Side-chain swaps in a minibinder for a Streptomyces adenylyltransferase domain protein

A tryptophan on a loop stands out in this mostly helical site. It belongs to the target, an aminoglycoside adenylyltransferase domain-containing protein from Streptomyces, paired here with a 65-residue minibinder.

Target sequence: MIAASDTAKLLGAIRESVREHSDGEGHLADNRVLNGCRSVAFCCTQQWVAKRRAGRDVAAVSVEFRPLIEAAMQSFERPRSAAEPLPADAVREFLGWVGDRVEKAIGAAGA

Starting binder: MLKAEGFTEEETEAFLRFLKRLAKELEKEGVEEETVKLILRFRFAWVLAGVPDEEADEVIKKILS

Co-folded model of the target and the binder:
């Protein structure tokens, strides 16, 4: 169980990670998209759920990002050496959207 | 031995040192241990994608010991 003051610390850590990894480039792009999904799910449920579950949940409610998230899940099912490149601009746009939702969650928790 | 694809041994060790420093800072601020573990697990997930959650949890236990 997460105390309210500890929730603010965790949301702050999520915000920093989203900012640090928002470039969308590199062999970790699929992982970054899926952790973005986990971040959104955490904002809604206070649960840090598995990458595949988070990907399915966010893709189910986001038509705009569904193709990207589905591509990330397909890539993540492969060995890390076979991770599939993702369009960097699309990843940046998605993680920007994730960052906006995290900022809103921080404002609501600390307001 | 913890290894991440795309990371050198030196980079992995530097990341683990960062996690240890972060854990100490959070403990000084009075953050509960389960929350510290979760924050470290979150940070771990963004960086060390190829490490299963079970291995990450074992590494985090060692960091906190």
């Amino acid at each position: 169980m997460i105390a309210a003051s500890d929730t603010a610390k965790l949301l702050g850590a999520i915000r920093e990670s989203v900012r640090e990894h928002s470039d969308g480039e590199g062999h970790l792009a699929d992982n970054r998209v899926l952790n973005g999904c986990r971040s959104v799910a955490f904002c809604c449920t206070q649960q840090w759920v598995a990458k595949r579950r988070a990907g399915r949940d966010v893709a189910a409610v986001s038509v705009e990002f569904r193709p990207l998230i589905e591509a990330a899940m397909q890539s993540f099912e492969r060995p890390r050496s076979a991770a599939e490149p993702l369009p960097a601009d699309a990843v940046r746009e998605f993680l920007g959207w994730v960052g906006d939702r995290v900022e809103k969650a921080i404002g609501a928790a600390g307001a | 031995m913890l290894k991440a694809e795309g990371f050198t041994e030196e980079e992995t060790e530097a990341f683990l040192r960062f996690l240890k420093r972060l854990a100490k800072e959070l403990e000084k601020e009075g953050v509960e241990e389960e929350t510290v573990k979760l924050i470290l697990r979150f940070r771990f997930a963004w960086v060390l994608a190829g490490v299963p959650d079970e291995e990450a949890d074992e590494v985090i236990k060692k960091i906190l010991s």

The binder's second helix supplies most of the starting contacts. Its Thr35 hydrogen-bonds to target Asp6, its Leu38 and Phe42 rest against that tryptophan, Trp48, and its Trp46 lies among target Ser17, Val18, His21, Arg32, Asn35 and Gly36.

Every structure and binding outcome here is computed, and none is measured. Each step modifies the best design so far and is judged against it, and only improvements carry forward.

Step 1. Problem: Could V31Y/W46N cost the binder some of its grip? Solution: Yes, the predicted grip loosens. Binder Tyr31, in a loop, adds target Asp6 to its Lys9 contact. Binder Asn46 keeps only target Ser17 and His21, and binder Glu29 loses its salt bridge to Lys9. The missing tryptophan ring is a plausible cause, though neither swap is tested alone.

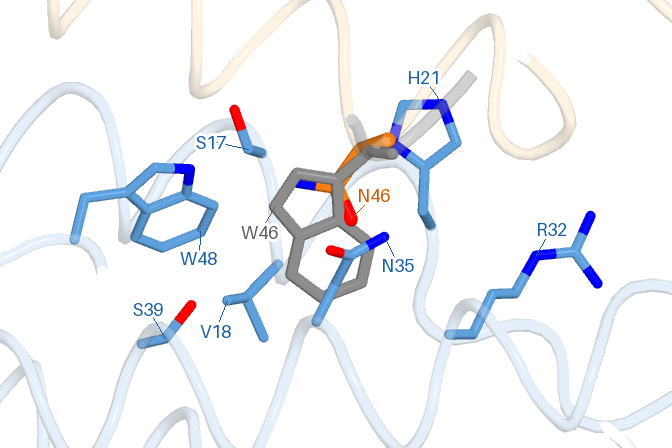
W46N, with the old side chain gray, the new one orange, and target residues including Ser17, Val18 and His21 blue. Only one of the repeated predictions is pictured each time, with dashes for its possible hydrogen bonds; the discussion ignores those that don't recur across predictions.

Step 2. Problem: Before E5K/E32M goes on the order sheet, does it hurt binding? Solution: No, it is predicted to be essentially neutral, and is not kept. In the binder's loops, Lys5 leans on target Arg80 as glutamate did, while Met32 removes a negative charge near target Asp6 but only grazes it. The effects may be small, or may cancel.

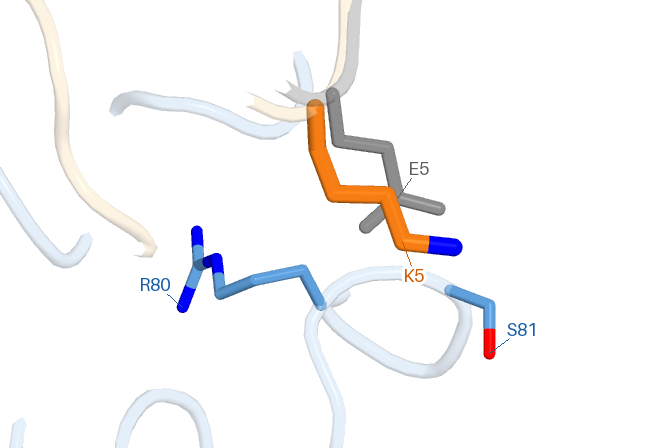
E5K beside target Arg80 and Ser81.

Step 3. Problem: State whether E5Y/W46L is favourable or unfavourable for binding. Solution: Strongly unfavourable, as modelled. The variant cannot be placed reliably, so its contacts are unknown. Tyrosine replaces the glutamate beside target Arg80, and leucine may be too small to span target Val18, His21 and Asn35 as tryptophan does.

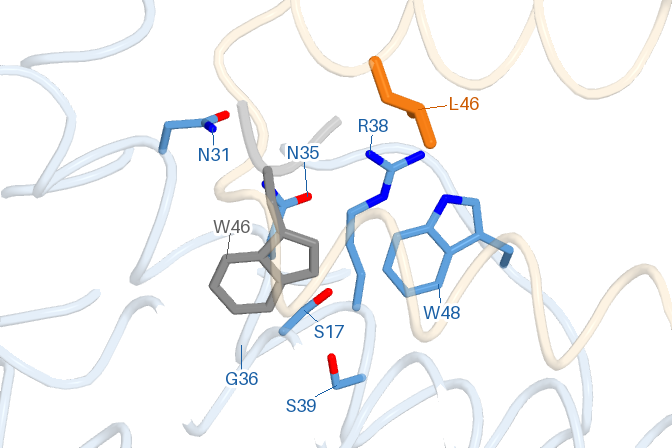
W46L, laid onto the earlier design's pose, near target Ser17, Asn31 and Asn35.

Step 4. Problem: Does E29L/L38I weaken or strengthen the grip? Solution: It weakens the predicted grip and leaves the pose uncertain. Leu29, in the binder's first helix, cannot form glutamate's salt bridge to target Lys9. Binder Ile38 branches closer to the backbone than leucine and may fit target Leu10 and Trp48 less well.

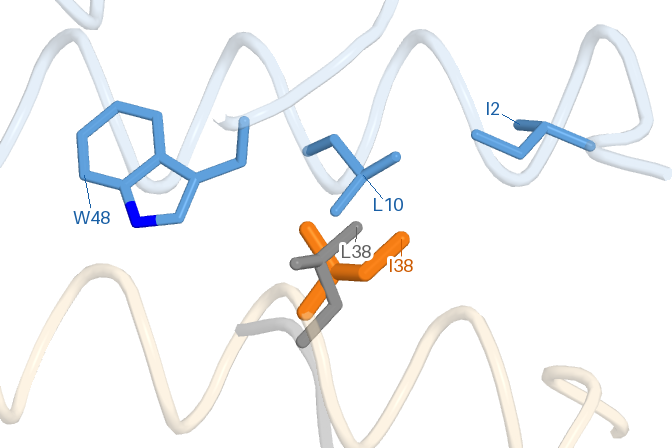
L38I beside target Ile2, Leu10 and Trp48.

Step 5. Problem: Does the F42Y/W46L/G50Y variant hold on as well as before? Solution: No, its computed hold is far poorer, and no trustworthy pose emerges. Binder Phe42 gains a hydroxyl on a ring that had met target Ala13 and Ile14, Trp46 shrinks, and loop Gly50, with no lasting contact, becomes bulky. Any of these could contribute.

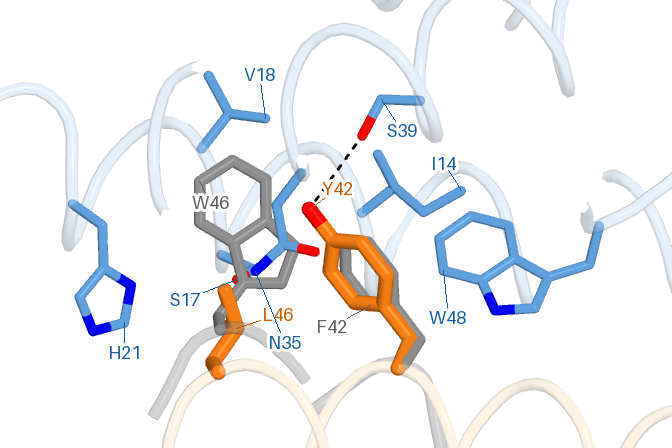
W46L and F42Y with target Ile14, Ser17, His21 and Trp48.

Step 6. Problem: Could E29G/A49Q cost the binder some grip? Solution: Yes, the modelled grip loosens. Binder loop residue Ala49 touches only target Asn31, whereas Gln49 also reaches Leu28 and Phe76 and hydrogen-bonds to Asp30 and Arg80. Binder Gly29, however, gives up the salt bridge to target Lys9 and may destabilise its own helix, perhaps outweighing those additions.

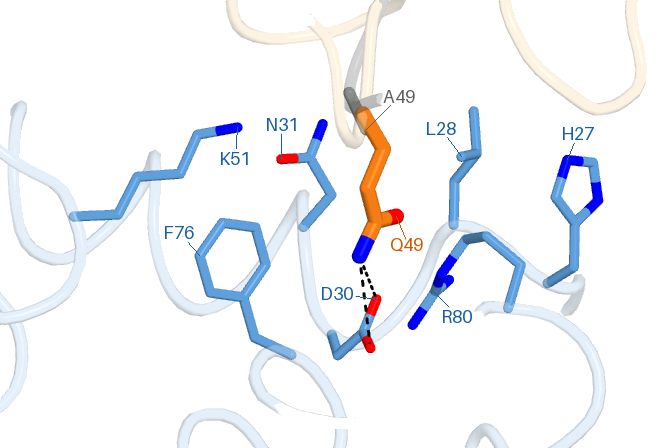
A49Q among target Leu28, Asp30, Asn31, Phe76 and Arg80.

Step 7. Problem: Before E29Q/W46T is ordered, does it hurt binding? Solution: Yes, predicted binding suffers badly. With no dependable pose, only chemistry offers a guide. Binder Gln29 lacks the charge that pairs with target Lys9, and threonine offers little of tryptophan's broad surface to target Val18 and His21.

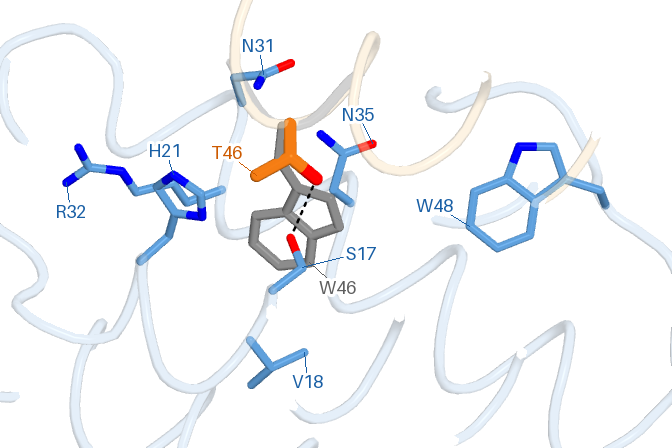
W46T near target Ser17, Val18, His21 and Asn35.

Step 8. Problem: State whether T35R/R43W is favourable or unfavourable. Solution: Very unfavourable in the prediction, with the binder's placement unresolved. Both swaps put bulky groups on its second helix. Arginine replaces the small threonine bonded to target Asp6, and tryptophan removes a positive charge lying loosely beside target Glu16 and Glu20. Either might disturb the fit.

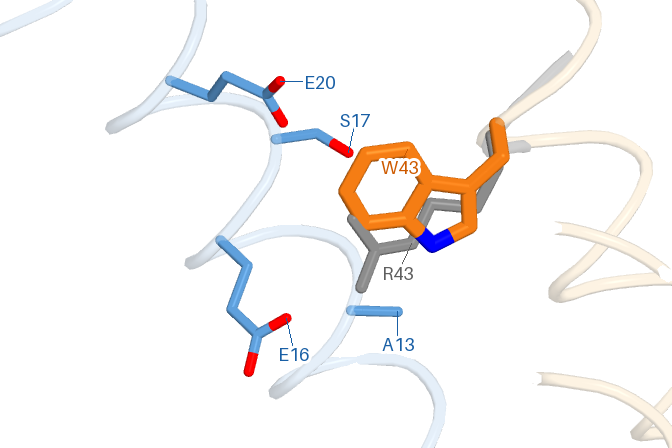
R43W, laid onto the earlier design's pose, near target Ala13, Glu16, Ser17 and Glu20.

Step 9. Problem: Does T12V/A45S/V47T weaken or strengthen the grip? Solution: It strengthens the predicted grip, and all three swaps carry forward. Ser45, in the binder's second helix, keeps alanine's backbone hydrogen bonds to target Asn31 and Asn35, and its hydroxyl adds bonds to Asn35 and Arg38. Binder Val12 makes no lasting contact, and Thr47, like valine, only brushes target His21 and Leu28. The new bonds are a plausible explanation, but serine is not tested alone.

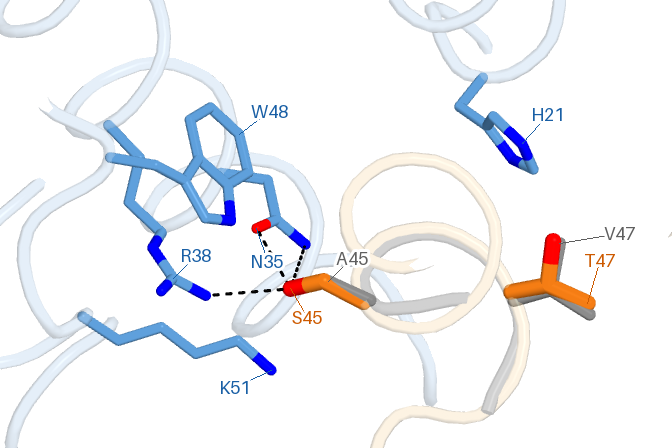
A45S and V47T with target His21, Asn35 and Arg38.

Step 10. Problem: Does the E5H/W46T variant hold on as well as before? Solution: No, it is expected to hold far less well, and its pose is unreliable. In the best design so far, Glu5 touches target Arg80 and hydrogen-bonds to Ser81. Histidine may disrupt this, while threonine probably leaves much of the tryptophan's space empty.

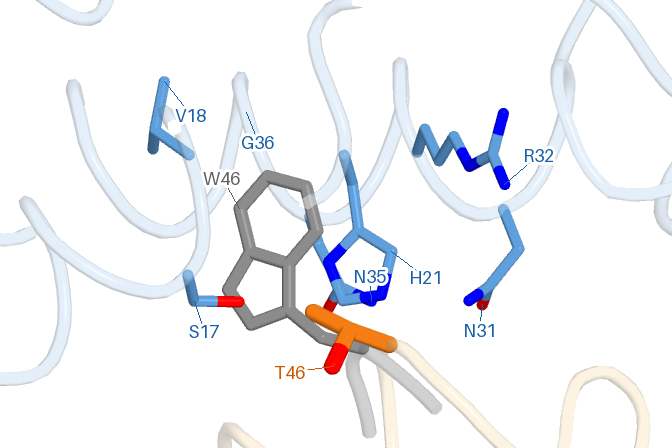
W46T near target Val18, His21, Arg32 and Gly36.

Step 11. Problem: Could G6L/G50Q cost the binder some grip? Solution: Yes, the computed grip loosens. Two binder loop glycines with little contact give way to Leu6, against target His27, and Gln50, against target Arg80. Yet binder Glu5 loses its bond to the target Ser81 backbone, and binder Trp46 its backbone bond to target Asn31. The glycines may allow loop shapes that larger residues resist.

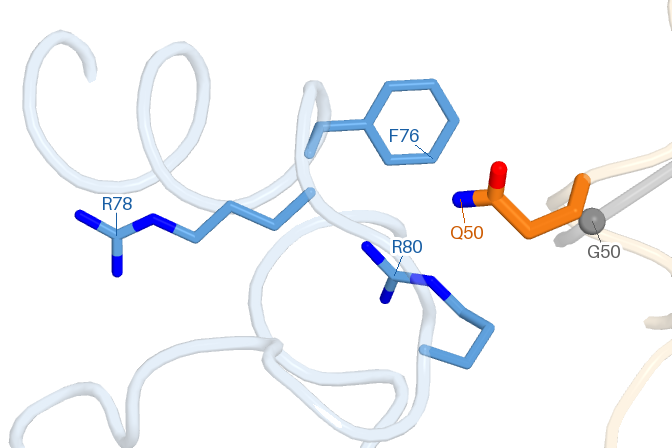
G50Q beside target Phe76, Arg78 and Arg80.

Step 12. Problem: Before F7I/A49Y goes on the order sheet, does it hurt binding? Solution: Yes, modelled binding suffers. Binder Tyr49 reaches beyond target Asn31 to Leu28 and Phe76, and hydrogen-bonds to Asp30 and Arg80. Meanwhile binder Ile7 loses phenylalanine's light touch on Leu28, and binder Glu5 loses contacts with target Ser81. As in step 6, extra contacts at position 49 do not ensure a better design.

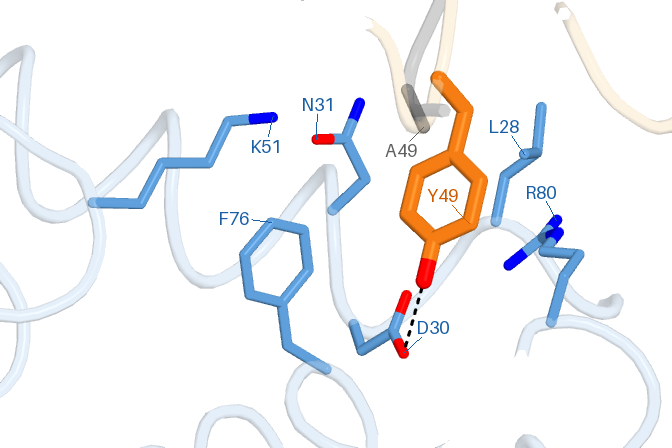
A49Y among target Leu28, Asp30, Phe76 and Arg80.

Step 13. Problem: State whether L2V/R43I is favourable or unfavourable. Solution: Unfavourable, as predicted. Binder Arg43 by now forms salt bridges with target Glu16 and Glu20, whereas isoleucine merely skims target Ser17. Binder position 2 has no stable target contact either way. Lost charge pairing is the likelier cause, though an indirect effect of Val2 remains possible.

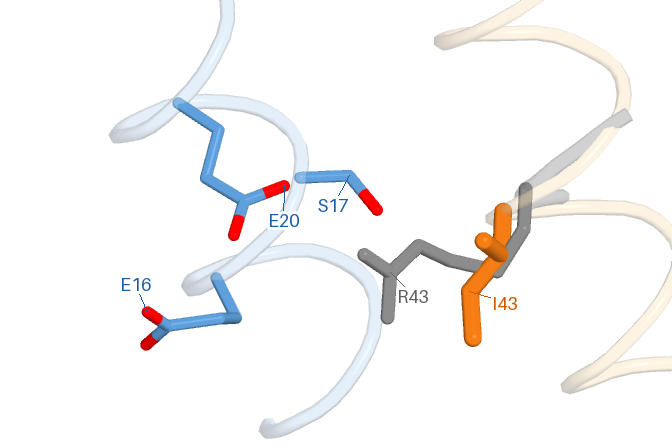
R43I beside target Glu16, Ser17 and Glu20.

Step 14. Problem: Does E5D/T35R weaken or strengthen the grip? Solution: It weakens the computed grip. The shorter binder Asp5 loses the hydrogen bonds to target Ser81. Binder Arg35 reaches target Ile2 but lacks threonine's bond to target Asp6, and binder Ser45 trades bonds to target Asn31 and Asn35 for one to Trp48. Side-chain length may matter at both swapped positions.

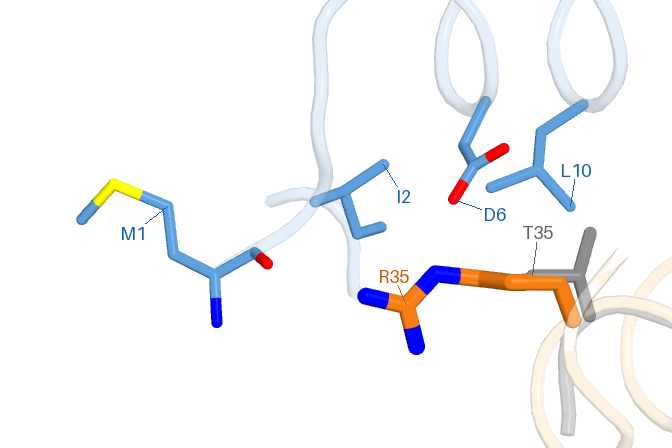
T35R beside target Met1, Ile2, Asp6 and Leu10.

Step 15. Problem: Does the E32R/W46Q variant hold on as well as before? Solution: No, its predicted hold is much weaker. Binder Arg32 removes the like-charge pairing with target Asp6 but hardly reaches it. Binder Gln46 hydrogen-bonds to target Asn35, yet of tryptophan's packing partners it lies against His21 alone. A polar bond seems a poor substitute for the ring.

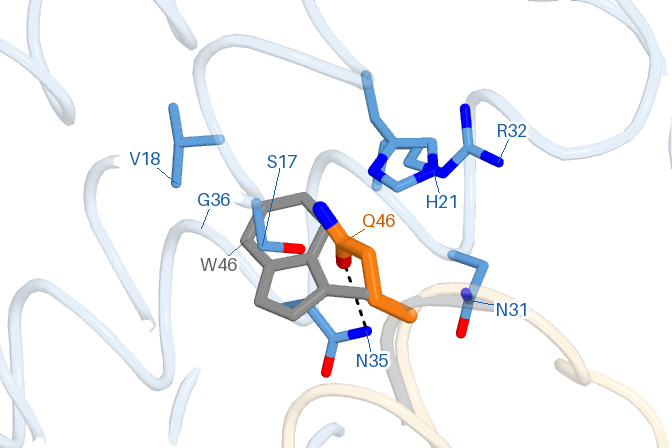
W46Q near target His21, Asn31 and Asn35.

Step 16. Problem: Could V31K/E58R cost the binder some grip? Solution: No, the predicted grip tightens greatly, and both swaps carry forward. Binder Lys31 lies against target Lys9 as valine did, and position 58, in the third helix, still has no lasting target contact. Elsewhere, binder Phe42 picks up target Ala13, and binder Ser45 picks up target Trp48. These modest changes do not explain so large a gain.

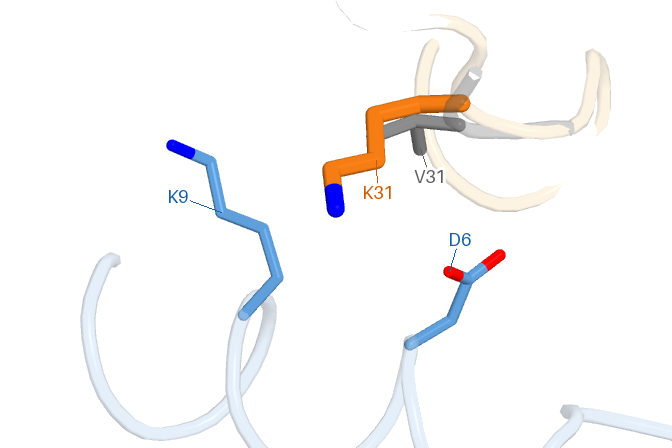
V31K beside target Asp6 and Lys9.

Step 17. Problem: Before M1N/E32Q is ordered, does it hurt binding? Solution: No, it is predicted to help, and both swaps carry forward. Binder Glu32 holds a negative charge near target Asp6, whereas neutral Gln32 makes a backbone hydrogen bond to it. Binder position 1 has no regular partner before or after. Relief of repulsion may contribute, but methionine removes the same charge in step 2 without a net gain, so the residue or its context probably matters too.

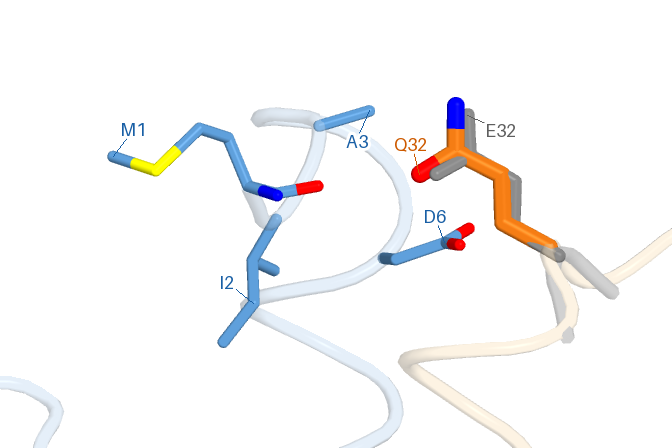
E32Q beside target Met1, Ile2, Ala3 and Asp6.

Step 18. Problem: State whether R41K/S45A/W46Y is favourable or unfavourable. Solution: Strongly unfavourable by prediction, with no reliable pose. Binder Arg41 rests on target Trp48 near the like-charged Arg38, and lysine keeps that charge. Binder Ala45 lacks the hydroxyl that bonds to target Asn35 and Arg38, and Tyr46 has a smaller ring than tryptophan. Their effects cannot be separated.

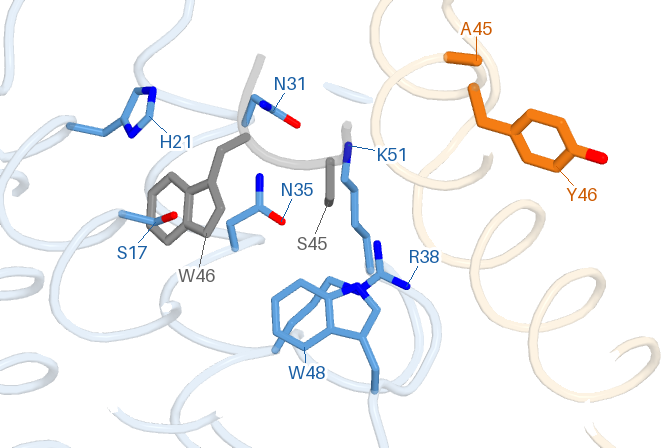
W46Y and S45A, laid onto the earlier design's pose, near target His21, Asn35 and Arg38.

Step 19. Problem: Does T35W/W46N weaken or strengthen the grip? Solution: It sharply weakens the modelled grip, and the new contacts cannot be read with confidence. Binder Trp35 may crowd target Asp6 and Leu10, where threonine fits, while binder Asn46 probably underfills the space by target Val18 and His21.

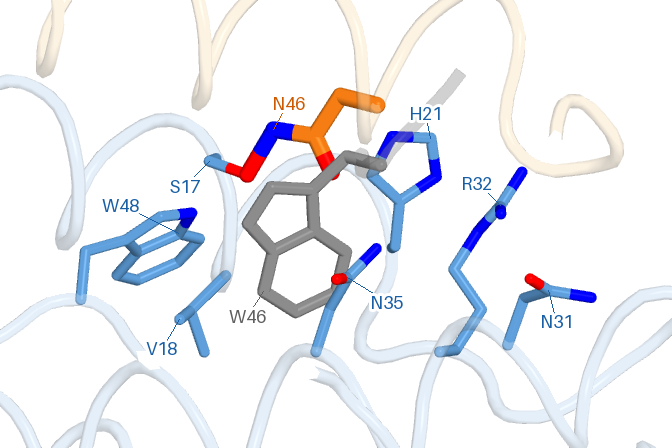
W46N near target Ser17, Val18, His21 and Arg32.

The best design overall comes from step 17 and carries M1N/T12V/V31K/E32Q/A45S/V47T/E58R. It is predicted to bind far better than the start, with a confidently modelled interface.

Final binder: NLKAEGFTEEEVEAFLRFLKRLAKELEKEGKQEETVKLILRFRFSWTLAGVPDEEADRVIKKILS

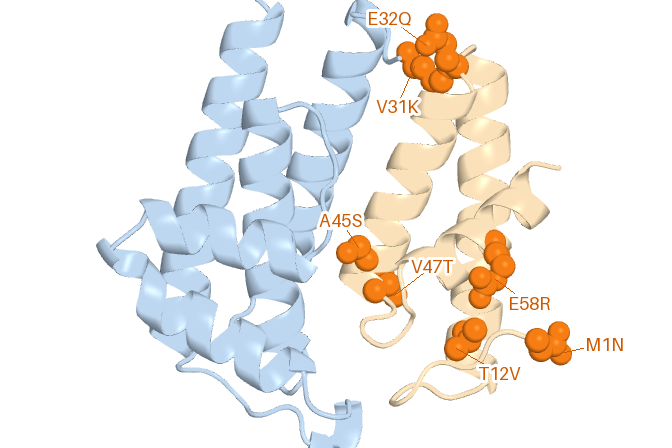
The whole final complex, with the target pale blue, the binder pale orange, and side chains that differ from the start as orange spheres.

The predictions favour a binder helix with a hydrophobic face. Binder Leu38, Ile39 and Phe42 together cover target Leu10, Ala13, Ile14 and Trp48, and binder Trp46 spreads across target Ser17, Val18, His21, Arg32 and Asn35. Every variant lacking Trp46 fares worse, although each also carries other swaps.

Around that face, they favour small hydroxyl side chains at binder positions 35 and 45, the first for target Asp6 and the second for target Asn35 and Arg38. Complementary charges pair binder Glu29 with target Lys9, binder Arg43 with target Glu16 and Glu20, and binder Asp53 with target Arg38. In the binder's loops, Glu5 reaches target Arg80 and Ser81, and neutral Gln32 sits by target Asp6. Binder Lys31 and Arg58 are favoured as a pair, for unclear reasons.

The predictions disfavour designs that shrink binder Trp46, enlarge Thr35, remove the charge of Glu29 or Arg43, or put larger side chains at Gly6, Ala49 or Gly50, even when those add contacts. Because the swaps always come in groups, each preference remains an inference.